Researcher: The target is a TetR family transcriptional regulator from Eggerthellaceae: MSNAATMSPSPDTRPIRPLEGAGEDRRITRSKKAMRKALIELMEEYGFDGFTVNDLCARADLNRGTFYNHFKDKDDLLASLEEGVLEDLERFQAKMATLSMTQAMARAVTRQPLPLLVDLFSYLREQGDFLHAVLGDGGDVRFGPRLRDAICTNLVQSILHERYRNDSSPFVSYYVAFFASAYLGVIVRWIETGMGESPEDMARICMRLLFIKPGESIKL

The starting nanobody, numbered sequentially, is: EVQLLESGGGLVQPGGSLRLSCAASGFTISEYLMSWVRQAPGKGPEWVSGITSRRGRTYYADSVKGRFTISRDNSKNTLYLQMNSLRAEDTAVYYCAKFPTYSEGPPQFYYRGQGTLVTVSS

A model of the two together, with the target as the first chain:
């Protein structure tokens, strides 16, 4: 702690973008989009270990030289996409840090969806094709735990009553681990079943699950 | 030891512009989520804008989109906020914030500096 200004409650460039019309940027973006799409399709069809860079390039309609200009191998491509999702999720961490817990709990009691969670599930839906592939049987088994730590763990910690946030007791630690792992399971279930529920529905479901106790009647 | 020093605040008329700076030391800003958080008198903190680790993707609160621009200069280890078309409701103390990585802890334990006051008044 020490030299930080407070342990508080816990805050790049030129004007916007270069003028559109540089064909290089569009060509690079198009190539990366094609490689992303090809990776997703091949992971779903064969599993990550079931295809080669040659297969990926053929699916993407790109030559090998184009692929190797951007990535060392298909592991590098997958890691780049995974890191992109985790980087995008950083914004929700910042929003959680300034969330009014009184207002968040009031919304939970009145069954209003928490806007931060609606935005989170909207983003996850936007990435749904990639997440379905990478979290599935043929994807990357290490990504689920990274996703849990990047968003689920911090979300649970952020909605804890403030008297428990600095509590070092083992119970609080297991409480966080329990619900963070459960929320990863909720996300995976939603993606696996086609994301039929809206982000608003998912935001309400996640908050309701926090308060359901053993033996309670569950209304569907 | 993490140190963040905000500067560039002041009194400005509605419609005016200011550029805030945050000199960082003790860490490399491009390795972390960096943000501007503001706090108006009598209100809780409000996240304003953020720039992600590494690639530096930028995000804005709806209340400031199109008017504010976050940026960083990695060679100077400095974060910036360009504020244009300022309004009275932008009056607040503005803090530069360094967020923990997702493996370091919850986002409520972000580091911030002393802040710089921005007053928008005629």
């Amino acid at each position: 702690m020490s030299n930080a200004a407070t342990m508080s409650p816990s805050p790049d460039t030129r004007p916007i973008r270069p003028l559109e019309g540089a064909g290089e940027d569009r060509r690079i973006t198009r190539s990366k989009k094609a490689m992303r799409k090809a990776l997703i399709e091949l992971m779903e069809e064969y599993g990550f270990d079931g295809f080669t860079v040659n297969d990926l390039c053929a699916r993407a309609d790109l030559n090998r030289g184009t692929f190797y200009n951007h990535f060392k191998d298909k592991d590098d491509l997958l890691a780049s996409l995974e890191e992109g999702v985790l980087e995008d999720l950083e914004r929700f961490q910042a929003k959680m840090a300034t969330l009014s817990m009184t207002q968040a709990m009031a919304r939970a009691v009145t069954r209003q969806p928490l806007p931060l969670l609606v935005d989170l599930f909207s983003y996850l839906r936007e990435q749904g094709d990639f997440l379905h592939a990478v979290l599935g049987d043929g994807g990357d088994v290490r990504f689920g735990p990274r996703l849990r730590d990047a968003i689920c763990t911090n979300l649970v910690q952020s909605i804890l009553h403030e008297r428990y946030r600095n509590d070092s007791s083992p119970f609080v630690s297991y409480y966080v681990a329990f619900f963070a792992s459960a929320y990863l399971g909720v996300i995976v279930r939603w993606i696996e079943t086609g994301m039929g529920e809206s982000p608003e529905d998912m935001a309400r479901i996640c908050m309701r699950l926090l308060f359901i106790k053993p033996g309670e009647s569950i209304k569907l | 030891e993490v140190q963040l020093l905000e500067s560039g605040g002041g009194l400005v008329q509605p419609g005016g512009s200011l550029r805030l700076s945050c000199a960082a030391s003790g860490f490399t800003i491009s390795e972390y989520l960096m943000s501007w958080v503001r706090q108006a008198p009598g209100k809780g903190p409000e996240w304003v804008s953020g720039i992600t680790s590494r690639r530096g993707r930028t995000y804005y609160a709806d209340s400031v989109k199109g008017r504010f621009t976050i940026s960083r200069d990695n060679s100077k280890n400095t974060l910036y906020l360009q504020m244009n078309s300022l309004r009275a409701e932008d009056t607040a103390v503005y803090y530069c914030a360094k967020f923990p990585t997702y493996s370091e802890g919850p986002p409520q334990f972000y580091y911030r500096g002393q802040g710089t006051l921005v007053t928008v008044s005629s």

Modeller: Every structure and outcome here is computed rather than measured.

Researcher: In the binder's CDR3, P107 rests against target Q93 and N154, while Q108 touches target A97 and hydrogen-bonds to S158. Is it correct that P107Q with Q108L outperforms the starting design?

Modeller: Yes, it is predicted to, and it becomes the reference. The pose shifts: Q107 makes a backbone hydrogen bond with target N154, and L108 lies against M96, A97, N154, Q157 and S158. Leucine may suit this partly nonpolar patch, though either substitution could be responsible.

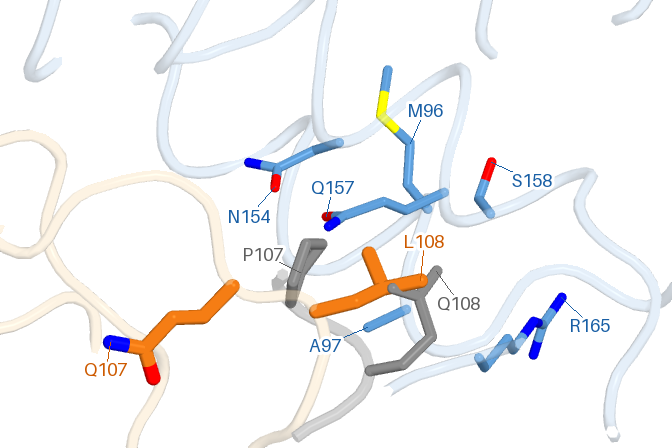
P107Q and Q108L near target M96, A97, N154 and S158, with the old binder overlaid on the new pose, old side chains gray, new ones orange and target residues blue. In every panel, a dashed line is a polar contact in that particular model; only those that persist from model to model count as bonds in the text.

Researcher: S35 in CDR1 grazes target A94, and F109 in CDR3 has no lasting contact. Does S35N with F109V hold the target more firmly?

Modeller: No, less firmly in the prediction, so neither is kept. N35 meets target A94 and V109 brushes S2 and N3. Binder R55 trades its hydrogen bonds to target S80 for others, but the contacts don't clearly explain the loss.

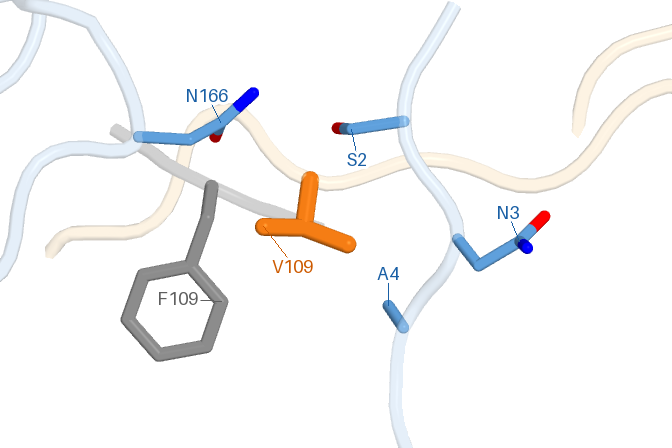
F109V near target S2, N3 and N166.

Researcher: Y59 in CDR2 lies against target R91 and hydrogen-bonds to it. Could Y59R weaken the interaction?

Modeller: Yes, it is predicted to weaken it greatly, so Y59 stays. No reliable pose emerges. Replacing an aromatic partner of target R91 with another positive charge probably costs packing and adds repulsion.

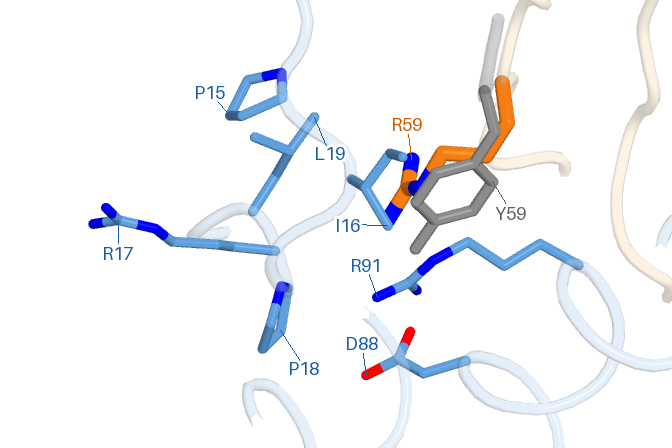
Y59R near target L19, D88 and R91.

Researcher: R55 in CDR2 hydrogen-bonds to target S80 and forms a salt bridge with E87; Y110 in CDR3 touches target A97. Tell me whether R55H with Y110V gains or loses affinity.

Modeller: It loses predicted affinity, and the reference stands. H55 hydrogen-bonds to target E87 without the salt bridge, and V110 makes no consistent contact. Losing either the charge pair or the aromatic packing could explain it.

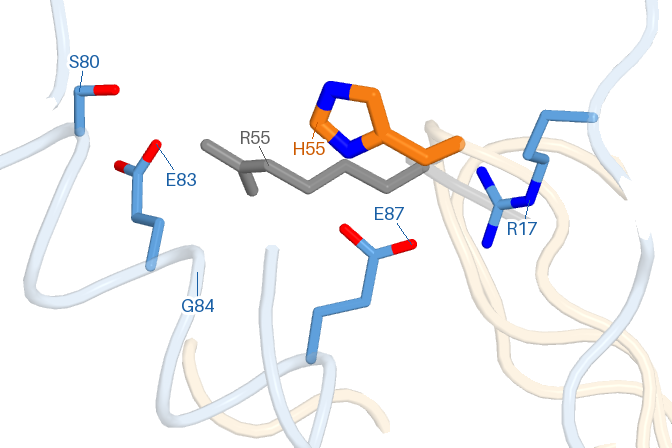
R55H near target S80, G84 and E87.

Researcher: L33 in CDR1 sits against target E90 and A94. If I introduce L33F, does binding go down?

Modeller: No, predicted binding goes up, making this mutant the reference. F33 keeps those contacts and also reaches target R91. The broader ring probably covers more of the helix, including the nonpolar stems of its charged side chains.

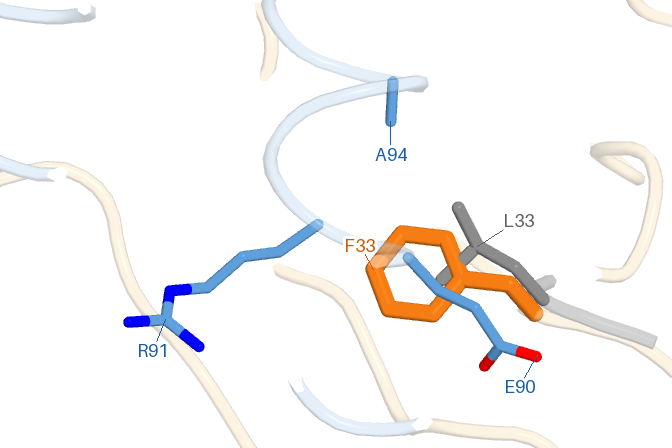
L33F near target E90, R91 and A94.

Researcher: Binder R55 now touches target G84 and pairs with E87, while F99 in CDR3 covers target A94. Does R55S with F99M give better affinity?

Modeller: No, poorer predicted affinity, so both are dropped. M99 still touches target A94, and S55 hydrogen-bonds to E87. The lost charge or ring may matter, even though binder R57 gains a salt bridge to target E87.

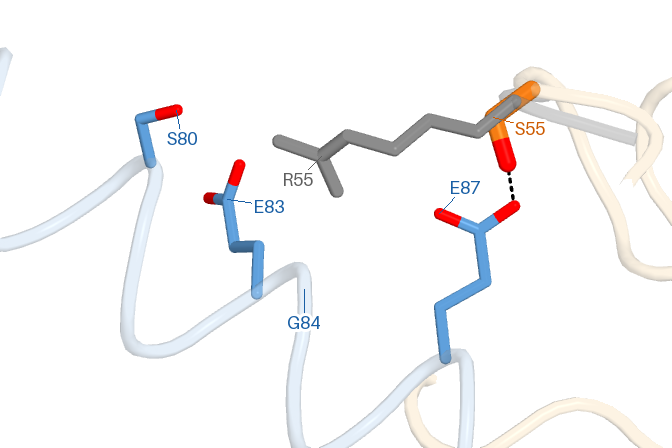
R55S near target E83, G84 and E87.

Researcher: Binder F33 covers target E90, R91 and A94; binder Y59 hydrogen-bonds to target D88 and R91. Is it correct that F33Y with Y59E outperforms the reference?

Modeller: No, it is predicted to underperform and is set aside. Y33 keeps the ring's contacts, and E59 forms salt bridges with target R91 and K95, but binder L108 leaves target M96 and A97. Charge pairing may not replace tyrosine's packing, or the added hydroxyl at 33 may fit poorly.

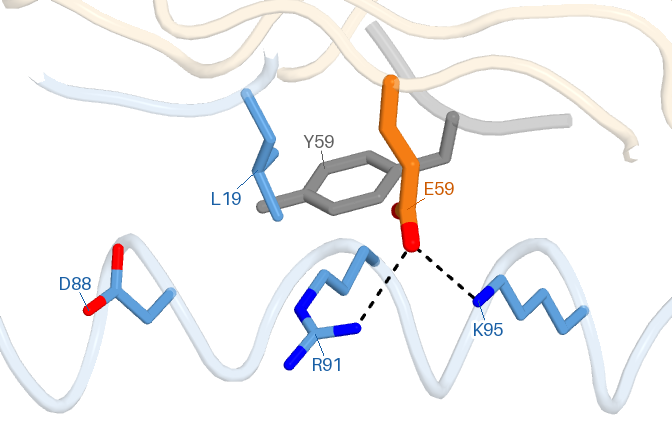
Y59E near target L19, R91 and K95.

Researcher: In CDR3, F99 rests on target A94 and P100 skims target Q93. Does F99V with P100Y leave the target bound more firmly?

Modeller: No, far less firmly as modelled; the reference stays. V99 touches target Q93 and A94, and Y100 makes a backbone hydrogen bond with Q93, but binder Y102 loses target L86 and E87. Removing the ring and the rigid proline may reshape the loop.

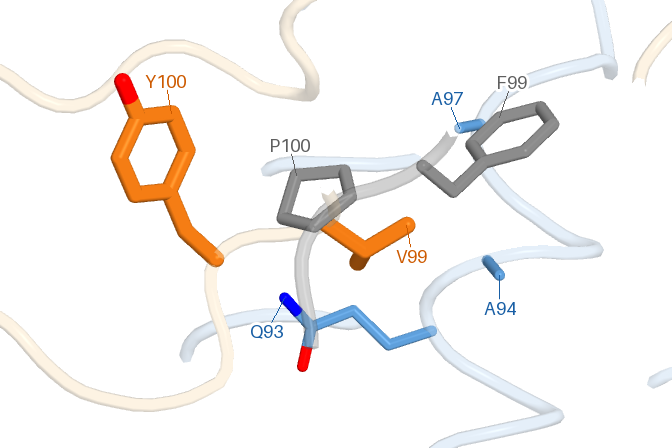
F99V and P100Y near target Q93, A94 and A97.

Researcher: Binder F33 and F99 both meet target A94, with F33 also against E90 and R91. Could F33I with F99L weaken the interaction?

Modeller: Yes, a large weakening is predicted, so both rings stay. The pose is too uncertain to read contacts from. Smaller aliphatic side chains may leave the space around target A94 underfilled.

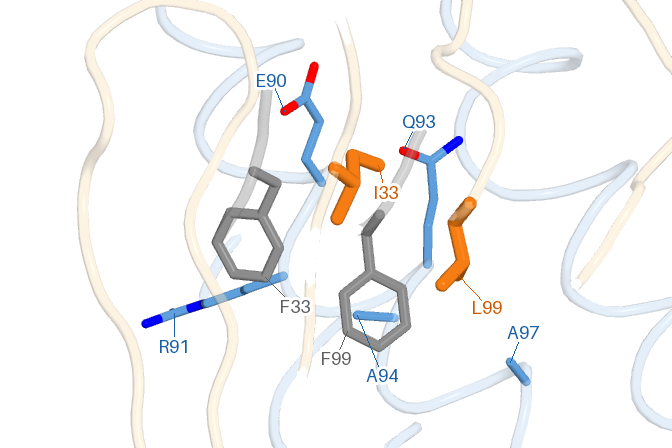
F33I and F99L near target E90, R91, A94 and A97.

Researcher: In CDR3, T101 grazes target E90, and Q107 makes backbone hydrogen bonds with target Q93 and N154. Does T101S with Q107P gain or lose affinity?

Modeller: Neither; predicted affinity is about unchanged, and the reference remains. S101 still grazes target E90, and P107 only brushes Q157. New contacts elsewhere, including binder Y102's backbone hydrogen bond to target E90, may offset the losses.

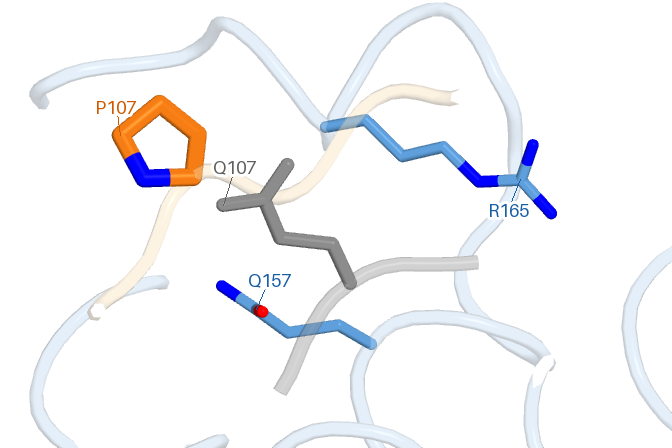
Q107P near target Q157 and R165, with the old binder overlaid on the new pose.

Researcher: Y102 in CDR3 lies against target L86, E87 and E90. If I introduce Y102F, does binding go down?

Modeller: No, predicted binding holds steady, and Y102 is retained. F102 settles against target L86, L89, E90, Q93 and A150, suggesting that the hydroxyl is dispensable.

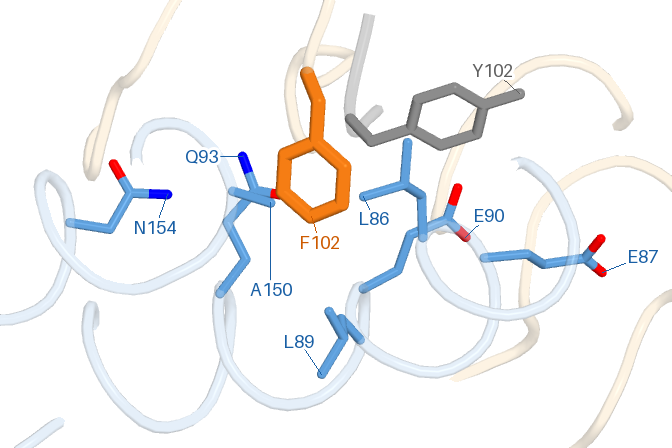
Y102F near target L86, L89, E90, Q93 and A150.

Researcher: In CDR2, T52 lightly touches target E87 and E90, and R57 forms a salt bridge with target D88. Does T52S with R57K give better affinity?

Modeller: Yes, better predicted affinity, and this becomes the reference. S52 hydrogen-bonds to target E87, K57 keeps the bridge, and binder R55 adds a backbone hydrogen bond to E87. The loop may fit this acidic patch better, though similar bonds appear in losing mutants and neither substitution is isolated.

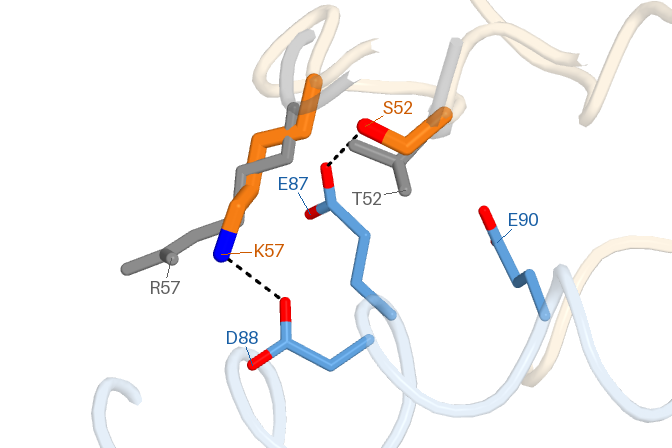
T52S and R57K near target E87, D88 and E90.

Researcher: Binder F33 spans target E90, R91 and A94, and binder L108 now touches target Q157. Is it correct that F33L with L108Q outperforms the reference?

Modeller: No, it underperforms in the prediction, so neither reversal is kept. Q108 still reaches target Q157, while L33 retains only E90. That fits the earlier benefit of phenylalanine, although position 108 may contribute.

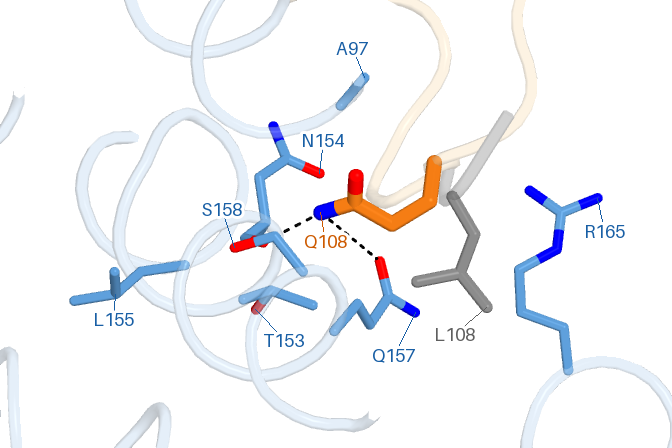
L108Q near target A97, N154, Q157 and S158, with the old binder overlaid on the new pose.

Researcher: Binder F99 covers target A94 and A97, and P100 just reaches target Q93. Does F99L with P100Y hold the target more firmly?

Modeller: No, less firmly as modelled, leaving the reference in place. L99 meets target E90, Q93 and A94, Y100 finds no stable partner, and binder Y102 moves from target E83 and L86 to T153 and Q157. Again, a rearranged CDR3 may be the cost.

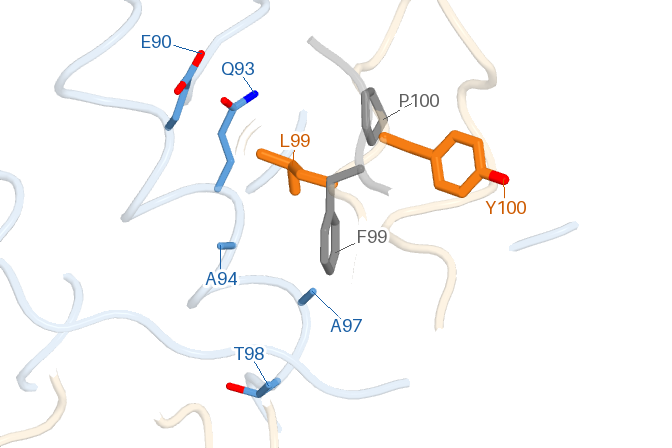
F99L and P100Y near target E90, Q93, A94 and A97.

Researcher: Binder Y102 lies along target E83, L86, E87 and E90, and binder Y110 against target A97 and T98. Could Y102V with Y110R weaken the interaction?

Modeller: Yes, predicted binding falls sharply, and both are discarded. V102 touches only target A150, R110 keeps only A97, and binder Q107 loses its hydrogen bond to target N154. Lost aromatic packing at either position is a plausible cause.

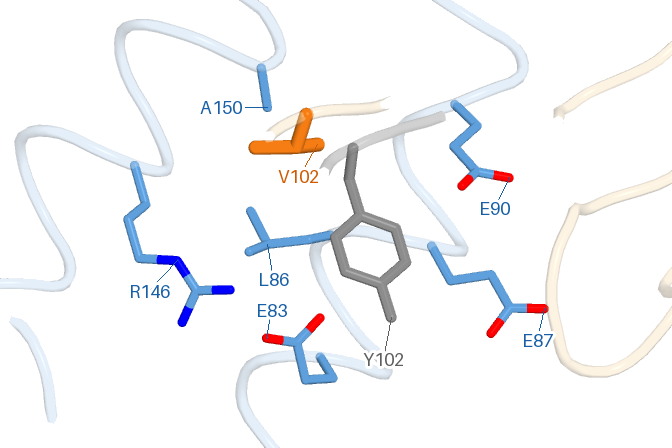
Y102V near target E83, L86, E87, E90 and A150.

Researcher: Which design is best overall?

Modeller: The one carrying L33F, T52S, R57K, P107Q and Q108L, which has a confidently modelled interface and is predicted to bind far better than the start: EVQLLESGGGLVQPGGSLRLSCAASGFTISEYFMSWVRQAPGKGPEWVSGISSRRGKTYYADSVKGRFTISRDNSKNTLYLQMNSLRAEDTAVYYCAKFPTYSEGPQLFYYRGQGTLVTVSS

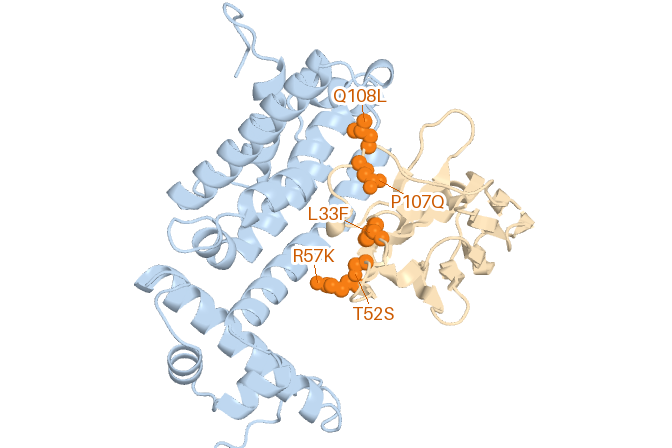
The final complex, with the target pale blue, the binder pale orange and side chains that differ from the start as orange spheres.

Researcher: What does this target want from a binder?

Modeller: The predictions favor aromatic side chains along the target helix from E83 to T98. The clearest cases are binder F33, over target E90, R91 and A94, and binder Y59, against target R91. Tyrosine and phenylalanine serve about equally at binder 102, while support for F99 and Y110 comes only from paired substitutions.

They also favor a positive, hydrogen-bonding CDR2, with S52, S53, R54, R55 and K57 facing target E87, D88 and E90. Binder L108 may help near target Q157, whereas position 107 seems more tolerant. They argue against arginine at binder 59 and, less separably, against shrinking the aromatic residues, removing R55's charge or replacing F99 and P100 together.